This site offers a binder little hydrophobic surface to hold. A phenylalanine and a valine lie among small polar residues, charged side chains and stretches of loop, so a partner has to cover the nonpolar patches while satisfying the polar groups it takes out of water. The target is a bacterial DUF234 domain-containing protein, possibly a single domain of it.

Target sequence: MPPLGRTEDLARQWCFEHASRDTLGGVASTVRPTELPCREHRRGHELDVVVTETTSFAADRITAIGEAKSTEAPVDVPELERLEHLRGLLPAGKVGALPKLILFARSGFSAALVRLAGRRPDVELVHLGRLYGGD

The starting design is a helical minibinder of 76 residues: NELTEHVKALIMAVLKTKGQGKSFKRIRFIVKKYIREEAKGSKYAKEYKELKKKVKKAKSIKQLYNILKNFLKKIQ

In silico complex, binder last:
């Protein structure tokens, strides 16, 4: 059986084609990867998912960022902490409201992360394995 | 009113996304998503449903723009 597409490609496709405004913090016009400079680490950080909304009267705004994990191990709190760090690196001129943080996993999420996300309206967990997997 | 403002915003979104080089099908899909999201809980849900039907039939950016412009004239 042929493998499914890359996890990050599935995540970006899902954002553009299926995700709600509530999940993304806006209506996705562009969903792309990017690299963010980080002066503290003297290197760029790769970011799998950057959701941008085209607005009527202002520059396009980043409404959500995300990371896609293909591992068998459940995605856990440290992955959220990394994504929070990357949100802090976004250019201030390109964000309006606080961008959503989205973790995409093929296999699942730890119980600790699920509980944390349940208390955080700015955090979304998307189980790609359930959405695109299964025969 | 709320409906008029949203239709004006849709027209601007078409123009901006065209200027960014997006394809017609992508622009139409973005417009349909905006209509769906704005219709949620709106007292203008019937008008949004009518507009969505017209947008789904557009076959070019020019037709899409004209549909939105004509709809705006009708509701003003």

All structures and binding outcomes here are computed predictions, not experimental measurements. Each variant is made from the incumbent, the best design so far, and compared with it. Target residues are labelled as such, and all others belong to the binder.

## Variant 1: K33→R + V55→A

K33, in helix 2, hydrogen-bonds to the backbone of target F16 and A28 and rests against target V27. V55, in helix 3, has no lasting target contact. The variant is expected to be a far weaker binder. It has no reliable placement on the target. K33 is the likelier cause, although the pair cannot separate the swaps.

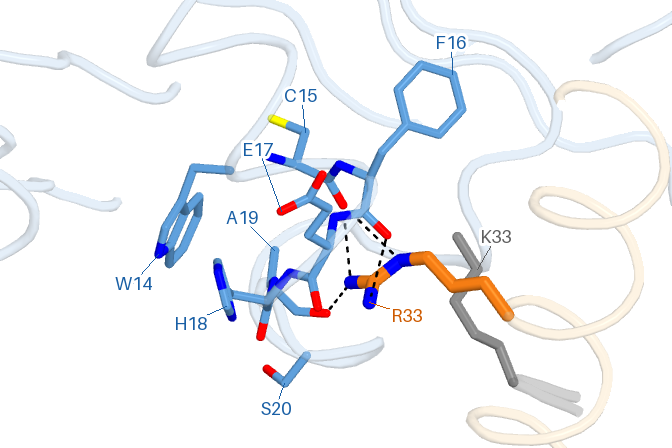
K33→R near target F16, E17 and A19, with the old side chain gray, the new one orange and target residues blue. Dashes in these pictures mark polar contacts in a single prediction; the discussion ignores those that don't recur across predictions.

## Variant 2: K16→R + R36→W

In helix 1, K16 lies against target T54, hydrogen-bonds to the backbone of target T55 and A58, and forms a salt bridge with target D60. R36, in helix 2, grazes target A19. The predicted effect is strongly negative, and the docking becomes uncertain. Arginine's broad tip may fit this loop poorly despite keeping the charge, or tryptophan may be too bulky.

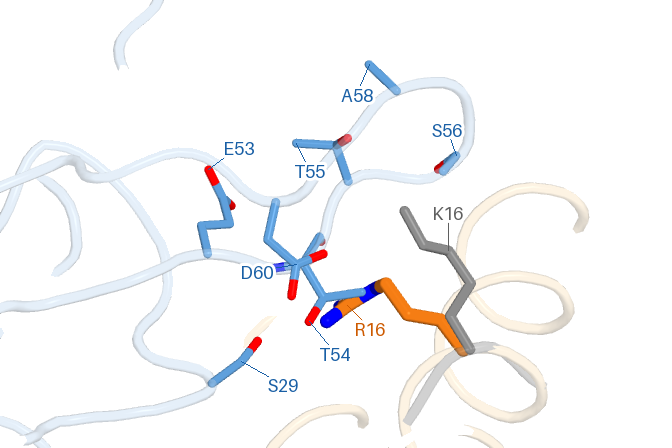
K16→R overlaid on the earlier pose, near target T55, A58 and D60.

## Variant 3: F29→N + I30→V

These helix 2 neighbours both press on target F16, with F29 also reaching target E17 and I30 target S29. The variant scores far below the incumbent. No dependable complex emerges, plausibly because the smaller side chains leave the target's aromatic ring poorly covered.

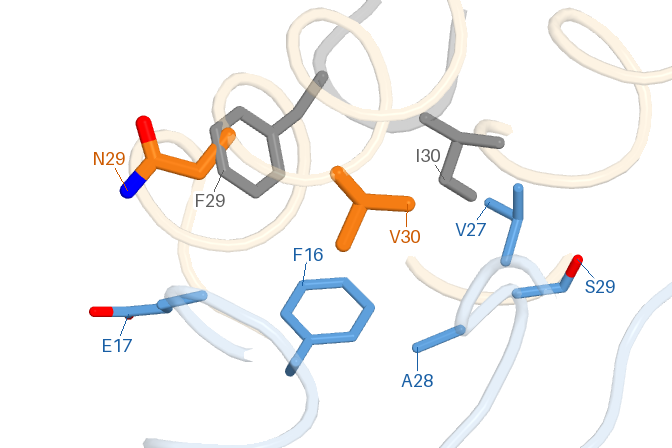
F29→N + I30→V beside target F16, E17 and S29.

## Variant 4: A9→K + Y34→Q

A9, in helix 1, only brushes target S56. Y34, in helix 2, covers target V27 and hydrogen-bonds to target E53 and the backbone of target T54. The swaps are expected to reduce affinity sharply, and new contacts cannot be assigned. Glutamine can hydrogen-bond but may miss the ring's packing, and the added lysine could also interfere.

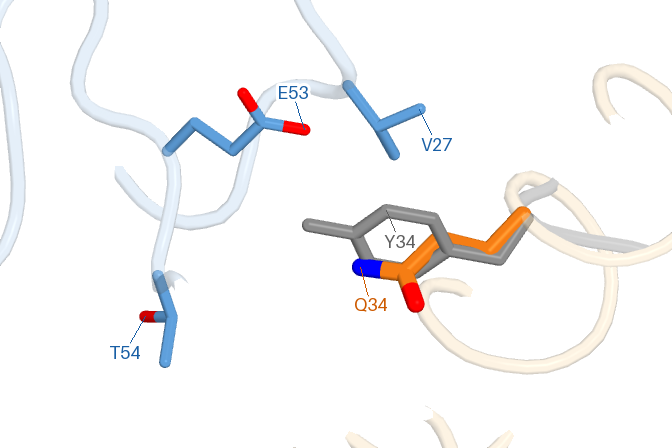
Y34→Q overlaid on the earlier pose, near target V27, E53 and T54.

## Variant 5: F29→H + I30→Q

F29 and I30 supply hydrophobic contact with target F16. This variant is a much poorer predicted binder, with no trustworthy position on the target. Histidine keeps a ring and glutamine some bulk, which suggests that the pair also needs nonpolar character.

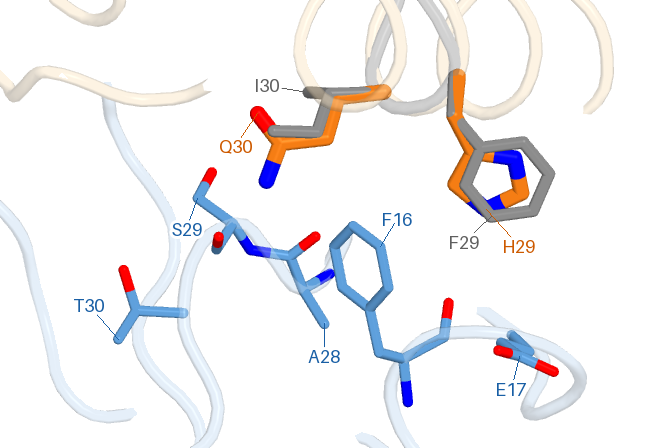
F29→H + I30→Q overlaid on the earlier pose, near target F16 and S29.

## Variant 6: K22→V + R26→K

K22, in a loop, touches target S29. R26, in helix 2, lies against target F16 and hydrogen-bonds to the backbone of target S29. The variant scores below the incumbent. K26 keeps the packing but loses the hydrogen bond, V22 makes no steady contact, and the backbone of E37 loses a hydrogen bond to target R21. The shorter side chains probably fall short of target S29.

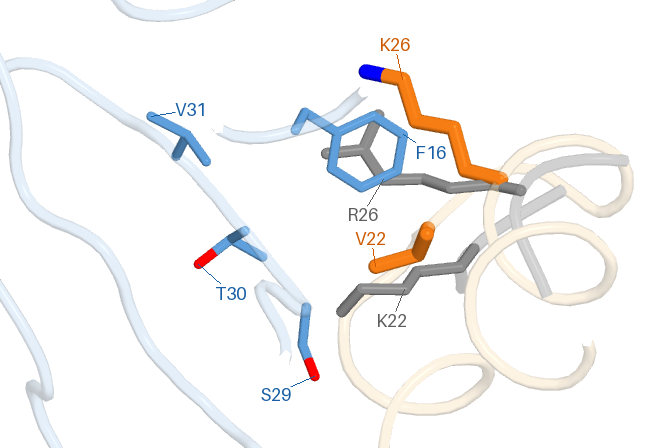
K22→V + R26→K near target F16, S29 and T30.

## Variant 7: K33→R

K33, which bonds to the backbone of target F16 and A28, now changes alone. The predicted effect is again strongly negative, and the binding geometry is unresolved. This swap therefore suffices without V55→A. Since the charge is unchanged, the fit of lysine's compact amino group between backbone carbonyls probably matters.

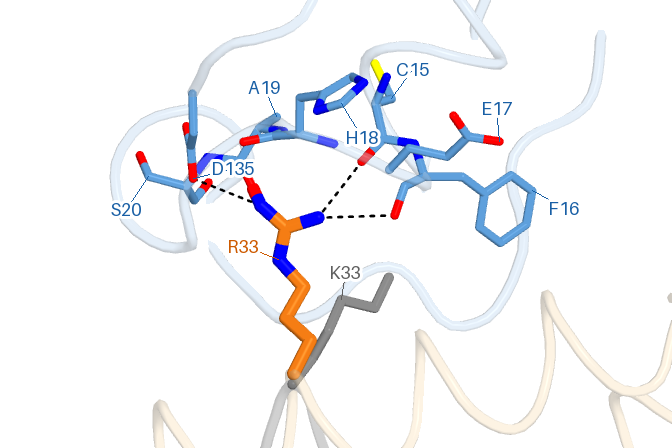
K33→R near target F16, E17, S20 and D135.

## Variant 8: E37→N + E38→Q

Both helix 2 glutamates engage target R21, E37 through packing and backbone hydrogen bonds, E38 through a salt bridge. The variant is expected to be a much weaker binder. It cannot be placed with confidence, perhaps because neutral amides give up the charge attraction to the arginine.

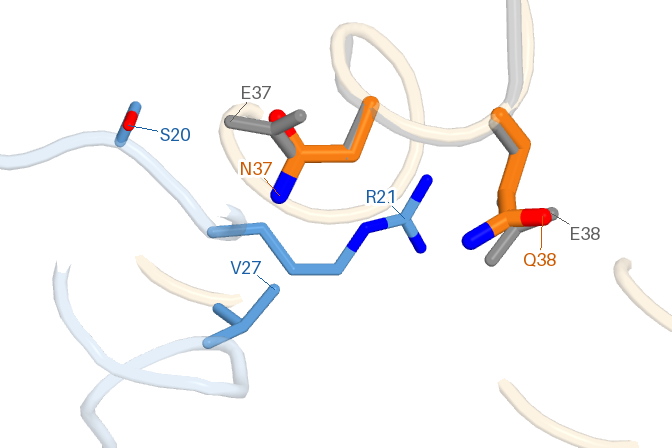
E37→N + E38→Q overlaid on the earlier pose, near target S20, R21 and V27.

## Variant 9: K16→I + E38→D

K16 pairs with target D60 and the nearby loop backbone, while E38 pairs with target R21. Together the swaps score far below the incumbent, leaving no clear interface. Isoleucine cannot form lysine's polar bonds, and aspartate has less reach than glutamate, so either could be responsible.

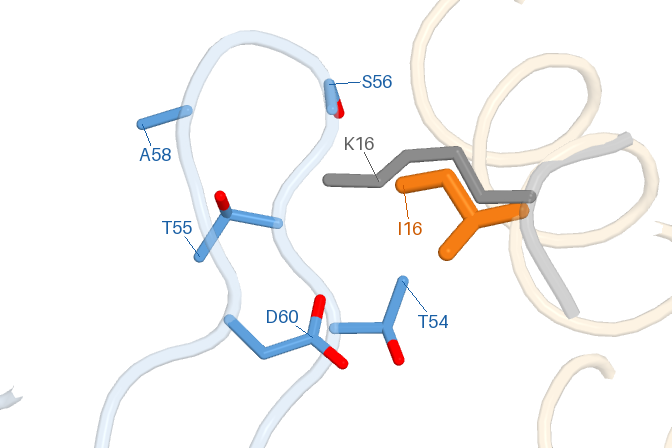
K16→I overlaid on the earlier pose, near target T55, A58 and D60.

## Variant 10: K16→S + Y34→E

K16 and Y34 approach target T54 from different helices, and Y34 also contacts target V27 and E53. A large reduction in affinity is expected, with no settled docking. Serine is probably too short to span the loop, while glutamate would replace a ring with negative charge beside target E53.

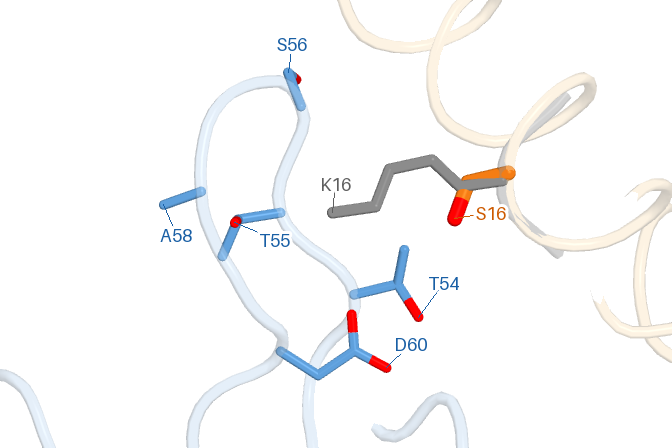
K16→S overlaid on the earlier pose, near target T54, T55 and D60.

## Variant 11: A9→Q + I30→L

A9 sits at the edge of target S56, and I30 rests on target F16 and S29. The result is a far poorer predicted binder whose orientation is uncertain. Leucine is about as hydrophobic as isoleucine, so branching may matter at position 30, unless the larger residue at position 9 is to blame.

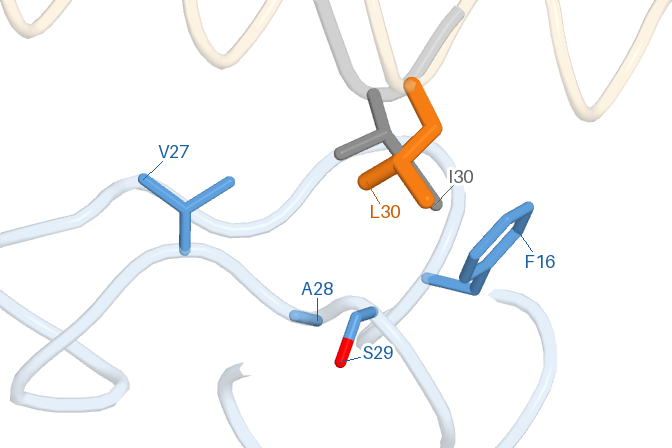
I30→L beside target F16, V27 and S29.

## Variant 12: T17→L + Y34→F

T17, in helix 1, touches target T54. Y34 sets its ring on target V27 and hydrogen-bonds to target E53 and the backbone of target T54. The swaps are expected to enhance affinity greatly, and both pass into the new incumbent.

L17 still meets target T54, F34 packs against target V27 and E53, and E37 gains contact with target V27. The tyrosine's hydrogen bonds are dispensable in this combination, perhaps because they barely repay the cost of taking a hydroxyl out of water. Leucine may also cover the target threonine's methyl group better, but neither swap can be credited alone.

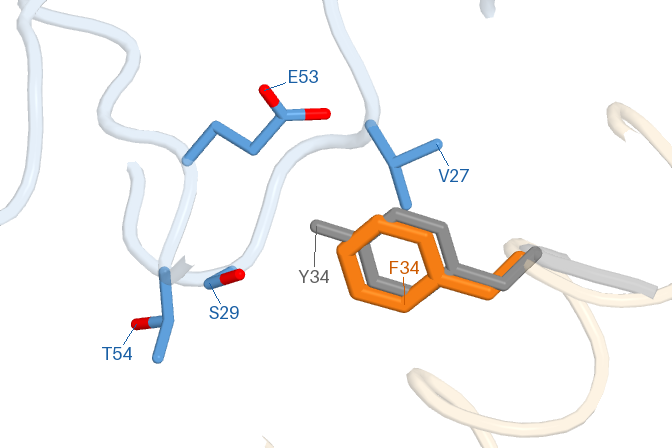
Y34→F among target V27, S29, E53 and T54.

## Variant 13: I30→E + E38→L

I30 contacts target F16 and S29, and E38 forms its salt bridge with target R21. The variant scores far below the new incumbent and lacks a credible bound arrangement. Burying a carboxylate against an aromatic ring is probably costly, and leucine cannot replace the salt bridge.

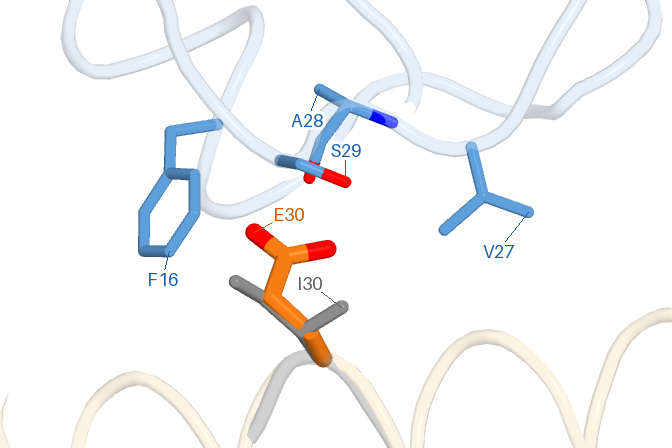
I30→E overlaid on the earlier pose, near target F16, V27 and S29.

## Variant 14: L17→S

L17 leans on target T54. With serine there, the design is expected to be a far weaker binder, and its placement becomes unreliable. This single swap suggests that nonpolar bulk matters at position 17, although it does not reveal how much leucine added over the original threonine.

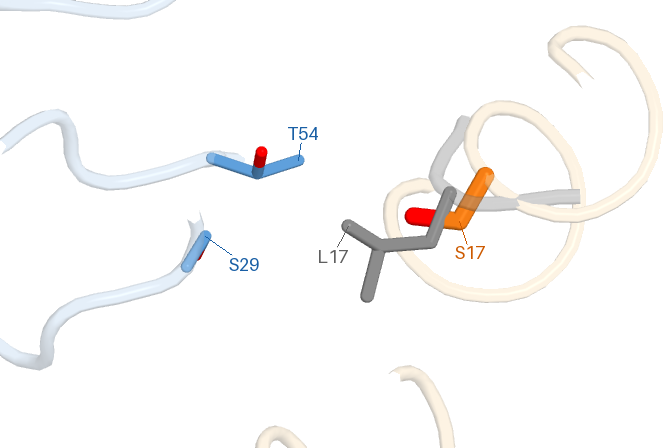
L17→S overlaid on the earlier pose, near target S29 and T54.

## Variant 15: K16→I

In the incumbent, K16 touches target T54, bonds to the backbone of target T55 and pairs with target D60. The predicted effect is strongly negative, with no well-defined complex. Unlike its neighbour L17, this residue seems to need a charged, hydrogen-bonding tip, which isoleucine lacks.

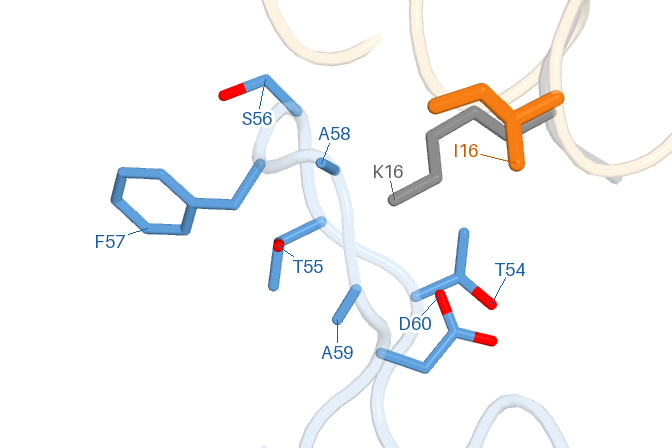
K16→I overlaid on the earlier pose, near target T54, T55 and D60.

## Variant 16: F34→M + E37→Y

F34 lies against target V27 and E53. E37 touches target V27 and holds target R21 through packing, backbone hydrogen bonds and a salt bridge. This is a much poorer predicted binder.

M34 retains only target V27. Y37 touches target S20, R21 and V27, bonds to the backbone of target A19 and keeps a backbone hydrogen bond to target R21, but the salt bridge is gone. The new contacts apparently cannot offset losing the ring at position 34, the charge at position 37, or both.

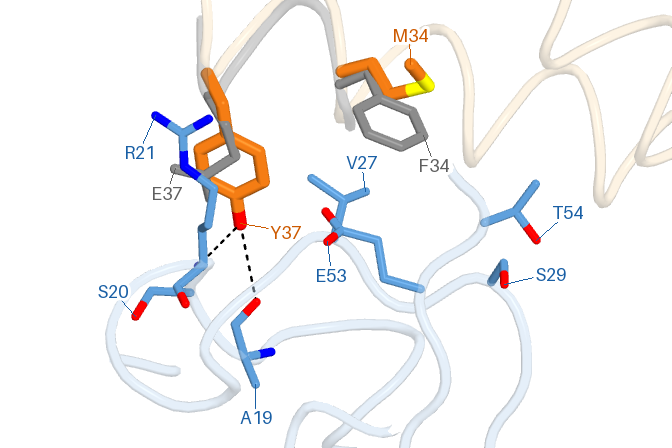
F34→M + E37→Y near target A19, R21, V27 and E53.

## Variant 17: H6→F

H6, in helix 1, makes no persistent contact with the target. The variant scores above the incumbent and replaces it. F6 has no steady target contact either, so the interface does not explain the gain. An effect on the binder's own packing is one possibility.

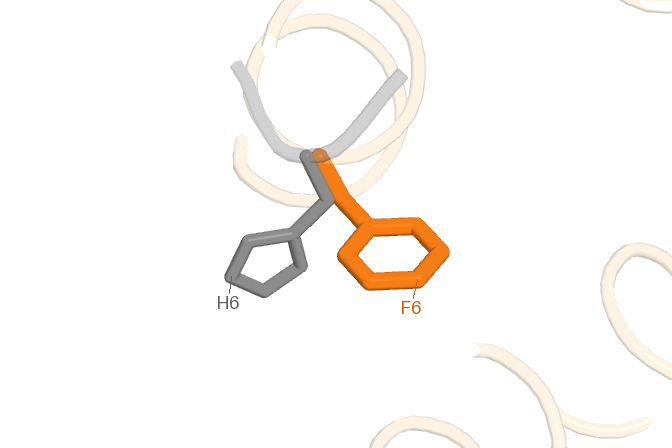
H6→F, with no target residue close enough to be drawn.

## Variant 18: A13→L + E47→Q

Neither A13, in helix 1, nor E47, in helix 3, steadily touches the target. The variant is expected to be a stronger binder, and both swaps are kept.

L13 now reaches target T54 and T55, while Q47 remains without a steady contact. F34 gains target T55. E37 gains target S20 but loses target V27 and its salt bridge to target R21, and K22 loses a hydrogen bond to target T30. Leucine plausibly fills space that alanine leaves beside the loop, though a contribution from Q47 cannot be excluded.

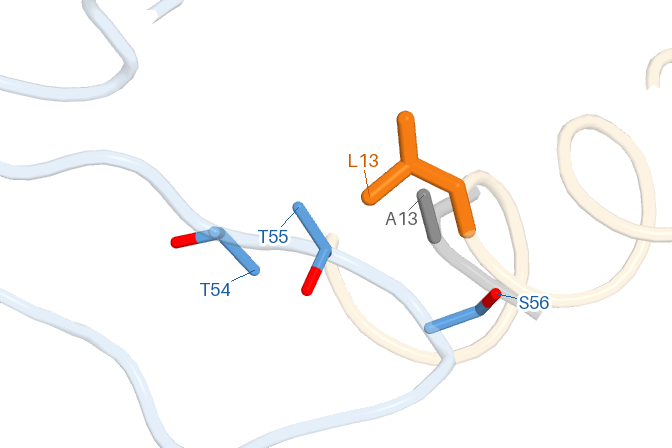
A13→L beside target T54, T55 and S56.

## The final design

The best design overall is variant 18, carrying H6→F + A13→L + T17→L + Y34→F + E47→Q. It is a far better predicted binder than the start, and its interface is modelled with confidence.

Final sequence: NELTEFVKALIMLVLKLKGQGKSFKRIRFIVKKFIREEAKGSKYAKQYKELKKKVKKAKSIKQLYNILKNFLKKIQ

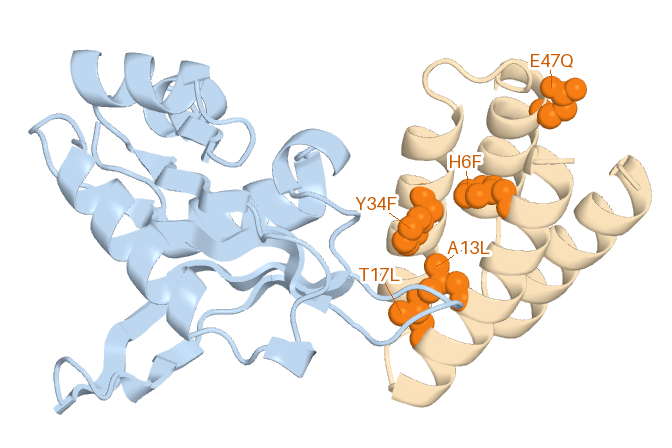
The whole final complex, with the target pale blue, the binder pale orange and side chains that differ from the start as orange spheres.

## What this target wants

The predictions favor nonpolar packing, even against some polar target residues. Leucines at positions 13 and 17 cover target T54, and phenylalanine at 34 spans target V27, E53 and T55. F29 and I30 cover target F16. Phenylalanine at 6 is also favored, for unclear reasons.

Around this packing, the predictions favor polar side chains of particular reach. Lysine at 16 meets target D60 and the loop backbone, and lysine at 33 meets the backbone of target F16 and A28. Arginine at 26 reaches the backbone of target S29, and glutamates at 37 and 38 face target R21. Q20 also bonds to target D60, but its importance is untested.

The clearest swaps to avoid, each tested alone, are K33→R, K16→I and L17→S. Paired swaps argue less directly against smaller or polar residues at 29 and 30, removing the ring at 34, and neutralizing the glutamates. Keeping a residue's charge is no guarantee in these predictions, because its shape and length also appear to matter.